# Refining a nanobody against a UspA domain protein

The surface this nanobody covers on its target, a UspA domain protein from Salisediminibacterium, consists of a short strand and parts of two helices. It mixes exposed backbone, hydrophobic side chains and acidic groups.

Target sequence: MNIVPHYEDAILEVTVDGEFTDEEITRLEAHFKEMKAGHSQVKMLLVIDNIHVTLKGLIEDLKFDMKYWNDFDKIAVVSDKKSVEIVTRLSSVLPKLEMKHFTLSKVTDATSWLKE

Starting nanobody: QVQLVESGGGLVQAGGSLRLSCAASESTSSIRTLGWFRQAPGPEREFVATILTRSGLIYYRNSVKGRFTISRDNAKNTVYLQMNNMKPEDTAVYYCAASRSSTFSDAEGFEYWGQGTQVTVSS

Co-folded model of the target and the binder:
């Protein structure tokens, strides 16, 4: 997993290569808390760079707590897996959160969208 | 009921390799997390590696990442731990574990445990 905090833009860039460590999860939580302390809303660039990892599987296995979703105003999901249906469904039930799917070749477009 | 049986433990020299296997008695379709823990003489079971079955995410203890690899064969209902570049501090009883819940490293989140296999790394 690769974690790049962009504090000036309030963008948390996370690349999921399919492997994590306990130290990496601890660092992710620390970056999120620091970014949230300086901003009312945080954005995420989530890059899923593994052919076997899906956004649907991540949501099902990790059971994201709905309270954390309120801390985000935009999430860009970058994946070559078909994530559009899940992105559309989540956007309909979390009205404060905008989500958009991009292919891996469109990561620059995803970053530009997050900054709008 | 899922029953777990470990194999592949033994004695290895420092810098050597071992491959642990864990066979499940039944299909693991209801299992959300599979993994390995270890216990050296003394306190608690220590997290080593887990795999989340729906996402395919793999979690490692930081001290083993790059040396150990967890993998899974759904057709054989088997989980493996390939341990390379082993160190004396890797000496422990290794346990296979399974959970019906998504969990990462908390031993209390795992319902099913194997009997354990001894791994000894000589210096």
């Amino acid at each position: 997993m690769n974690i790049v905090p962009h504090y000036e833009d309030a963008i948390l860039e996370v690349t999921v290569d399919g492997e994590f460590t306990d130290e990496e999860i601890t660092r992710l939580e620390a970056h999120f808390k620091e970014m949230k302390a300086g901003h009312s809303q945080v954005k995420m660039l989530l890059v899923i760079d593994n052919i076997h990892v899906t956004l649907k599987g991540l949501i099902e296995d990790l059971k994201f707590d709905m309270k954390y979703w309120n801390d985000f105003d935009k999430i860009a999901v970058v994946s070559d897996k078909k994530s559009v249906e899940i992105v559309t469904r989540l956007s309909s039930v979390l009205p404060k959160l905008e989500m958009k799917h991009f292919t891996l070749s469109k990561v620059t477009d995803a970053t530009s969208w997050l900054k709008e | 009921q899922v029953q777990l049986v470990e194999s592949g433990g033994g004695l290895v020299q420092a810098g050597g390799s071992l491959r642990l296997s864990c066979a499940a008695s039944e299909s693991t379709s209801s299992i959300r997390t599979l993994g390995w823990f270890r216990q050296a003489p003394g306190p608690e079971r220590e997290f080593v590696a887990t795999i989340l079955t729906r996402s395919g995410l793999i979690y490692y203890r930081n001290s083993v990442k790059g040396r150990f690899t967890i993998s899974r064969d759904n057709a054989k209902n088997t989980v493996y731990l390939q341990m390379n570049n082993m160190k004396p501090e890797d000496t422990a009883v290794y346990y296979c574990a399974a959970s019906r819940s998504s969990t990462f490293s908390d031993a209390e989140g795992f319902e099913y445990w194997g009997q354990g296999t001894q791994v000894t790394v000589s210096s």

Residues are numbered sequentially along each chain, not by an antibody scheme. At the start, the binder's CDR2 and adjoining framework run along target residues G18 to D22, and CDR2 also reaches the helix carrying target L58, E60, D61 and L62.

All structures and binding effects here are computed, and none has been tested experimentally. Each step makes one or more replacements in the current lead, the best binder so far, and is compared with it.

## 1. R54->Y

Binder R54, in CDR2, forms a salt bridge with target E60, packs against E60 and D61, and hydrogen-bonds to D61 through its backbone. In the R54->Y variant, the predicted hold on the target is about unchanged. Tyrosine keeps only the E60 packing, while binder R32 gains a salt bridge to target D61, which may compensate. The lead stays.

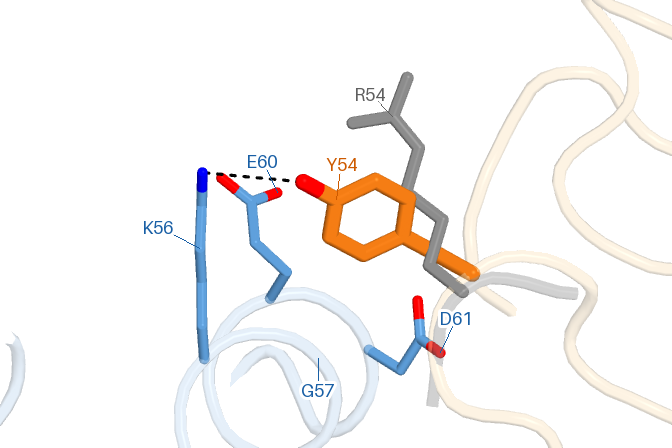
R54->Y near target E60 and D61, with the old side chain gray, the new one orange and target residues blue. Only one of the repeated predictions is pictured each time, with dashes for its possible hydrogen bonds; the discussion ignores those that don't recur across predictions.

## 2. R32->H

Binder R32, in CDR1, only grazes target E60 and D61. The R32->H variant is predicted to bind more tightly and becomes the current lead. Histidine makes no stable target contact, and the salt bridge from binder K65 to target E24 disappears, so the contacts do not explain the gain.

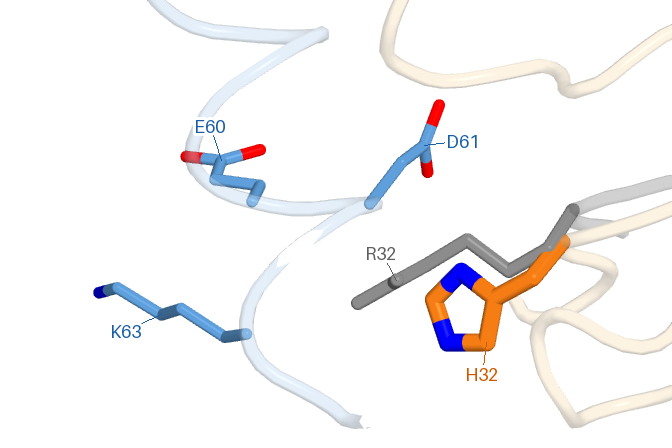
R32->H near target E60, D61 and K63.

## 3. L57->F + I58->P

In CDR2, binder L57 nestles against target G18, F20, V53 and L58. Binder I58 rests on target E19 and pairs its backbone with G18 and F20. The variant's affinity is estimated to be far lower than the lead's, and no reliable bound arrangement emerges. Proline lacks a backbone NH and could disrupt the strand pairing, though this step alone cannot separate the replacements.

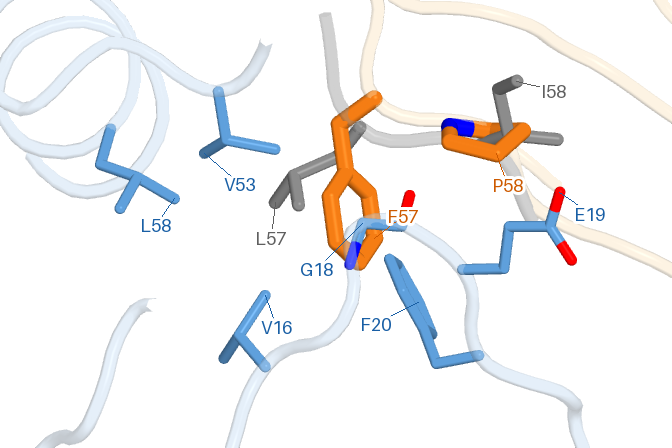
L57->F + I58->P laid onto the earlier pose, near target G18, E19, F20 and V53.

## 4. L52->F

Binder L52, in CDR2, lies against target D61. Engineered into the current lead, L52->F is predicted to preserve binding. The ring touches target F20 as well as D61, while binder N62 loses contact with target T21. There seems to be room for an aromatic group, but the replacement is not kept.

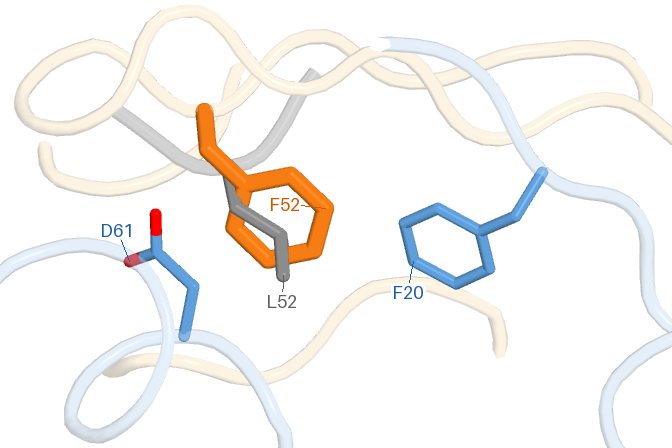
L52->F near target F20 and D61.

## 5. L57->F

Here binder L57, seated against target G18, F20, V53 and L58, changes alone. Checked in silico, L57->F looks like a wash, so the lead stands. Phenylalanine meets the same partners, with some contacts gained and others lost elsewhere. Its tolerance here points to the proline as the likely problem in step 3.

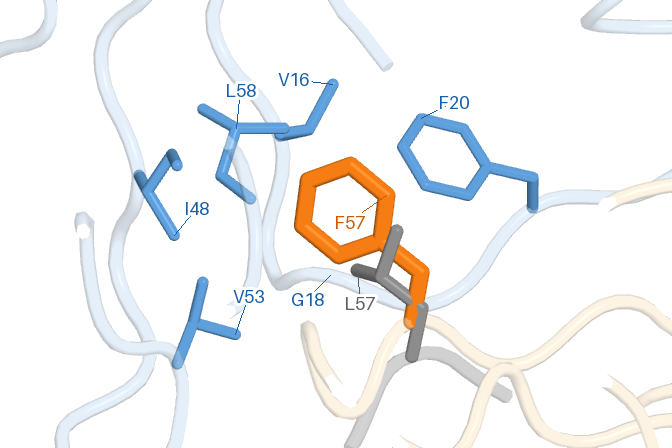
L57->F near target G18, F20, V53 and L58.

## 6. L57->Y

Tyrosine now takes the place of binder L57 in the hydrophobic patch around target F20, V53 and L58. Should the binder carry L57->Y, its affinity is expected to fall sharply. The complex cannot be modeled with confidence. Tyrosine differs from the tolerated phenylalanine only by a hydroxyl, which probably fits poorly in these nonpolar surroundings.

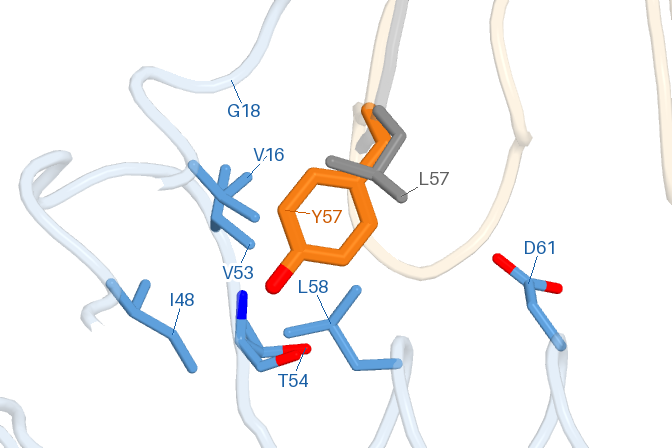
L57->Y laid onto the earlier pose, near target V16, I48, V53 and L58.

## 7. L57->S

Serine replaces binder L57 opposite target G18, F20, V53 and L58. In the L57->S variant, the modeled hold on the target is much weaker, with no dependable binding geometry. A small polar side chain presumably leaves the patch unfilled, and leucine stays.

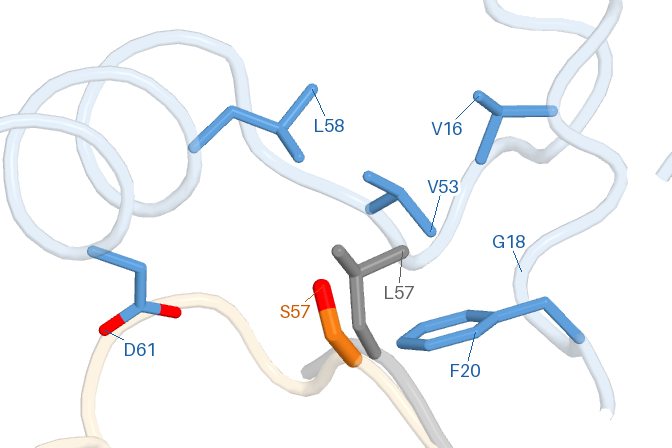
L57->S laid onto the earlier pose, near target F20, V53 and L58.

## 8. Y59->W

Binder Y59, in CDR2, lies across target F20, T21, D22 and I25. The Y59->W variant is predicted to bind less tightly than the current lead and is set aside. Tryptophan keeps those contacts except D22. Its larger ring system may sit awkwardly where the target's strand runs into a helix.

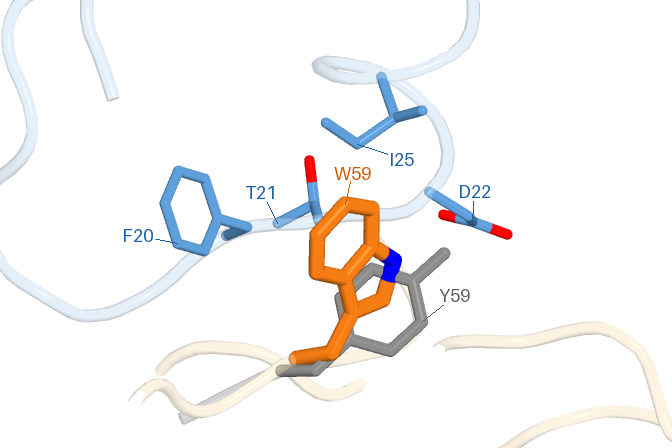
Y59->W near target F20, T21, D22 and I25.

## 9. F104->R

Binder F104, in CDR3, has no persistent target contact in the current lead. The F104->R variant's affinity is estimated to be close to the lead's, and it is not adopted. Arginine forms a salt bridge with target D65, and binder K65 regains its bridge to target E24. Such charge pairs may repay little more than the cost of displacing water.

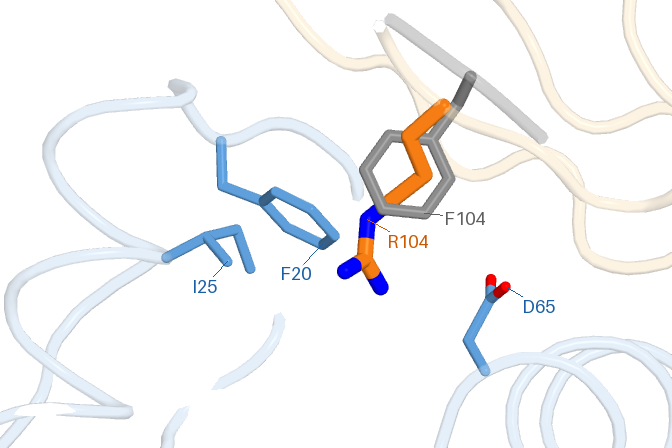
F104->R near target F20, I25 and D65.

## 10. L52->H

Histidine replaces binder L52, which rests on target D61. Engineered into the lead, L52->H is predicted to loosen binding and is dropped. Histidine still touches D61, but binder R54 loses its packing on target E60, and binder S55 its packing on target L58. This small polar ring may support the loop less well than leucine or phenylalanine.

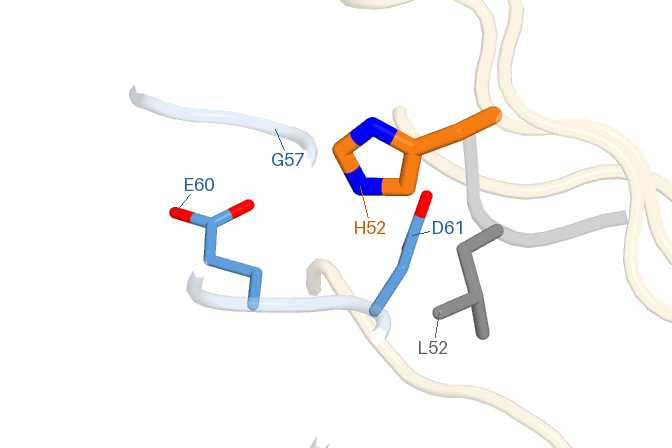
L52->H near target G57, E60 and D61.

## 11. L52->E

Glutamate now replaces binder L52 beside target D61. Checked in silico, L52->E looks like a major downgrade, and no credible complex results. Repulsion between neighboring carboxylates is the likely cause.

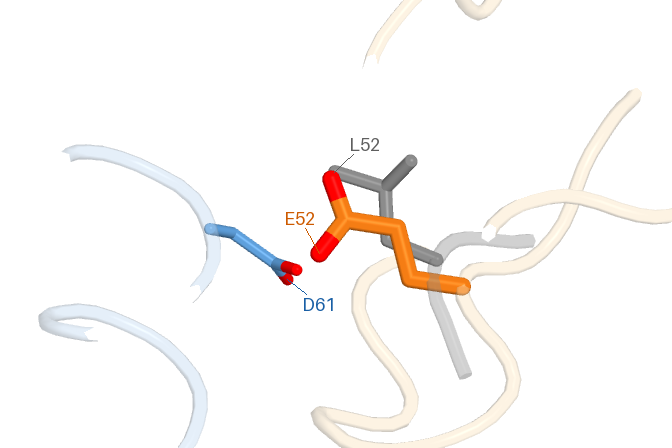
L52->E laid onto the earlier pose, near target D61.

## 12. I58->T

Binder I58 pairs its backbone with target G18 and F20 and lays its side chain on E19. Should the binder carry I58->T, its affinity is expected to drop steeply. Threonine keeps the pairing and adds a hydrogen bond to the G18 backbone, but loses the E19 packing. Elsewhere, binder K65 regains target E24 and binder N62 leaves target T21. Lost nonpolar bulk may matter, although these changes hardly explain so large a drop.

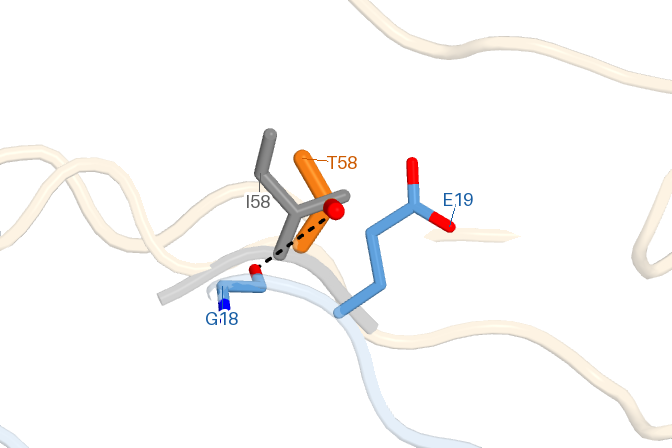
I58->T near target G18 and E19.

## 13. G56->R + L57->F

Binder G56, in CDR2, just brushes target G18, while binder L57 occupies the patch of target G18, F20, V53 and L58. In this variant, the predicted hold on the target is essentially unchanged. Arginine reaches target H52, and phenylalanine keeps leucine's partners. Since L57->F alone is also neutral, the arginine appears to add little. Neither is kept.

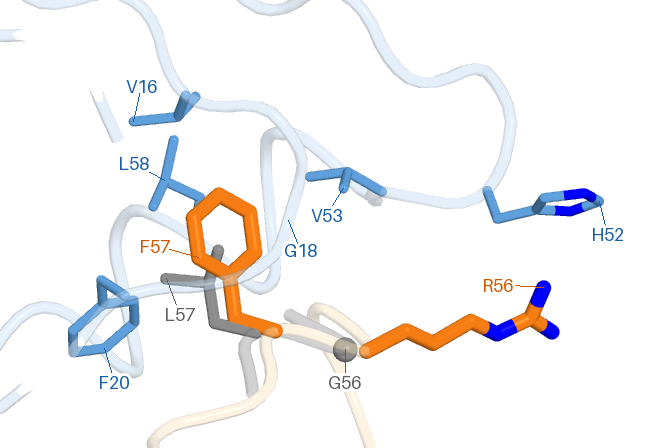
G56->R + L57->F near target G18, F20, H52 and V53.

## 14. S55->D

Binder S55, in CDR2, touches target G57 and L58, pairs its backbone with T54, and hydrogen-bonds to D61 through both backbone and side chain. The S55->D variant is predicted to bind far less tightly than the lead, and its placement on the target is uncertain. Aspartate probably crowds this close approach and repels D61.

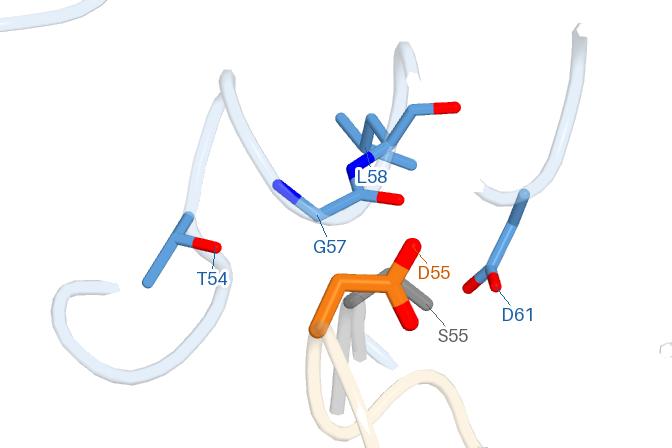
S55->D laid onto the earlier pose, near target T54, G57, L58 and D61.

## 15. L57->F + S99->A

Binder L57 contacts target G18, F20, V53 and L58, whereas binder S99, in CDR3, has no lasting target contact. The variant's affinity is estimated to be lower than the lead's, so it is discarded. Phenylalanine additionally reaches target V16 and I48, and alanine makes no stable contact. Because L57->F alone is neutral, suspicion falls on S99->A or the combination, perhaps through altered CDR3 shape.

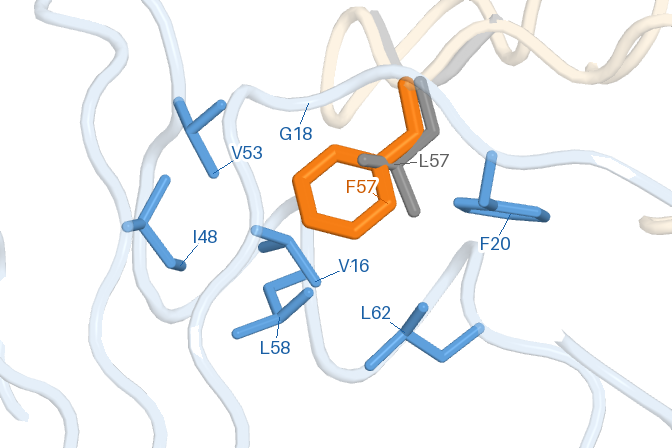
L57->F near target V16, F20, I48, V53 and L58.

## 16. L52->Y + Y59->V

Binder L52 rests on target D61, and binder Y59 spans target F20, T21, D22 and I25. Engineered into the lead, the pair is predicted to tighten binding, and this variant becomes the current lead. Tyrosine keeps the D61 contact, and valine keeps F20, T21 and I25. Binder H32, F47 and F104 now touch target F64, D22 and I25, respectively. The redistributed bulk may help the surfaces fit, but neither replacement can be credited alone.

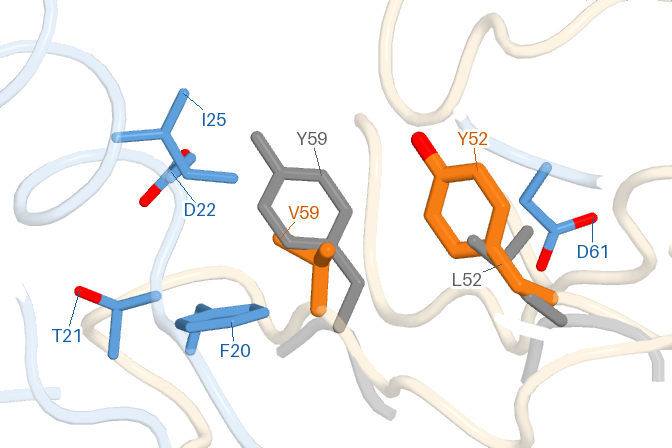
L52->Y + Y59->V near target F20, T21, D22, I25 and D61.

## 17. L57->W

In the new lead, binder L57 touches target G18, F20 and V53. Checked in silico, L57->W looks about even, so leucine remains. Tryptophan extends the contacts to target V16 and L58. The patch apparently accepts large, mostly nonpolar rings without rewarding their size.

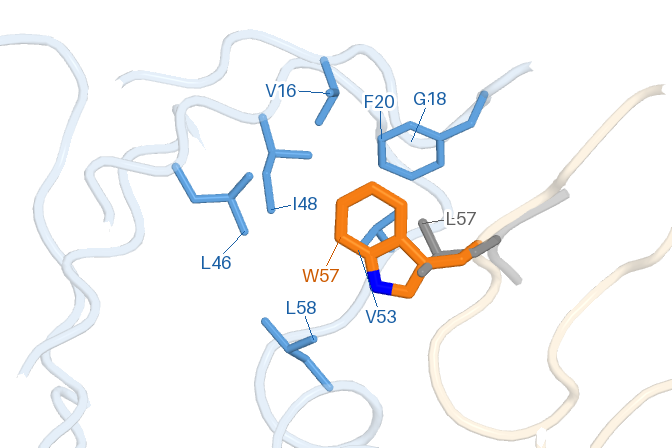
L57->W near target V16, F20, V53 and L58.

## 18. L57->Q + S102->H

Binder L57 sits against target G18, F20 and V53, and binder S102, in CDR3, against target F64. Should the binder carry both replacements, its affinity is expected to fall greatly. No trustworthy complex is obtained, and the lead stays. A polar amide in the hydrophobic patch would fit the pattern of steps 6 and 7, but the histidine may also contribute.

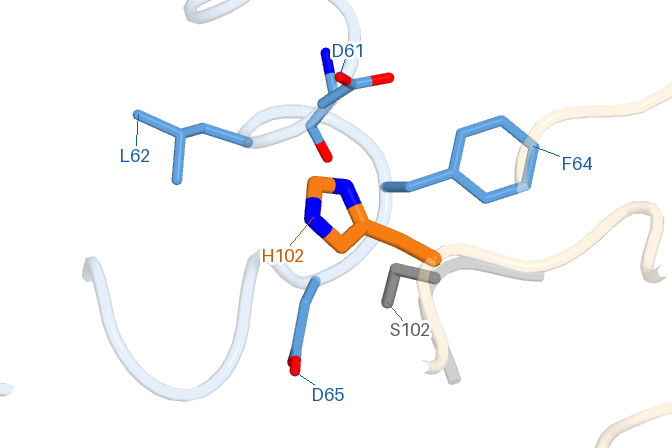
S102->H laid onto the earlier pose, near target D61, L62, F64 and D65.

## 19. S55->G

Binder S55 hydrogen-bonds to target T54 and D61 and sits against target G57 and L58. In the S55->G variant, the predicted hold on the target is much stronger, making it the current lead. Glycine retains only the backbone bond to D61. Binder H32 leaves target F64 to touch K63 and hydrogen-bond to the D61 backbone, while binder Y52 reaches target L62. Binder R54 and L57 lose target G57 and V53, respectively. Glycine's small size and flexibility may let the loop settle better around D61.

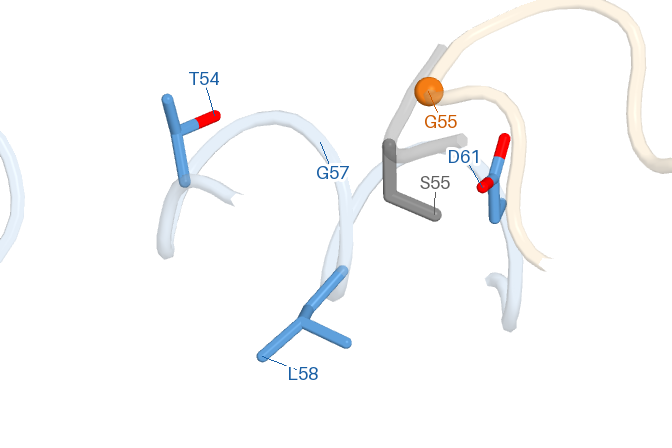
S55->G near target T54, G57, L58 and D61.

## What this target wants from a binder

The best design carries R32->H + L52->Y + S55->G + Y59->V. It is predicted to bind far better than the starting nanobody, with a confidently modeled interface.

Final nanobody: QVQLVESGGGLVQAGGSLRLSCAASESTSSIHTLGWFRQAPGPEREFVATIYTRGGLIVYRNSVKGRFTISRDNAKNTVYLQMNNMKPEDTAVYYCAASRSSTFSDAEGFEYWGQGTQVTVSS

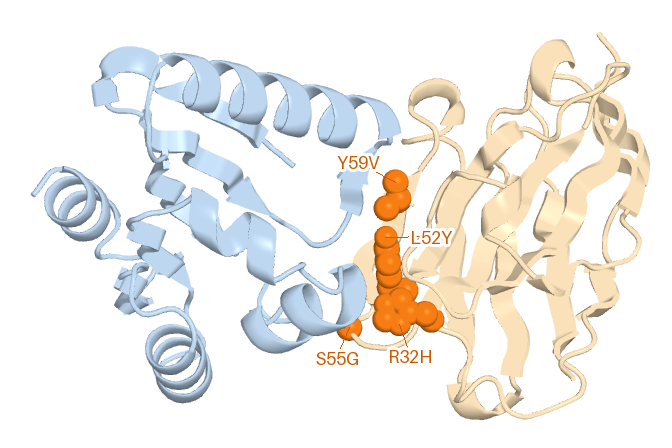
The final complex, with the target pale blue, the binder pale orange and side chains that differ from the start as orange spheres.

The predictions favor intact backbone pairing from binder I58 and Y60 to target G18, F20 and D22, with binder N62 hydrogen-bonding to target D22 and E23. Isoleucine is preferred at binder position 58, where threonine and probably proline are costly. Binder position 57 needs a hydrophobic side chain against target F20 and L58. Leucine suffices and phenylalanine or tryptophan is tolerated, while serine, tyrosine and possibly glutamine should be avoided.

Around target D61, the models favor backbone hydrogen bonds from binder residues 54 to 57, with glycine at 55 and histidine at 32. Tyrosine at binder position 52 and valine at 59 are favored as a pair, whereas histidine at 52 and tryptophan at 59 are not. Acidic side chains at 52 or 55 are strongly disfavored, yet extra salt bridges elsewhere bring no clear predicted gain. Close fit appears to matter more to this acidic surface than added positive charge.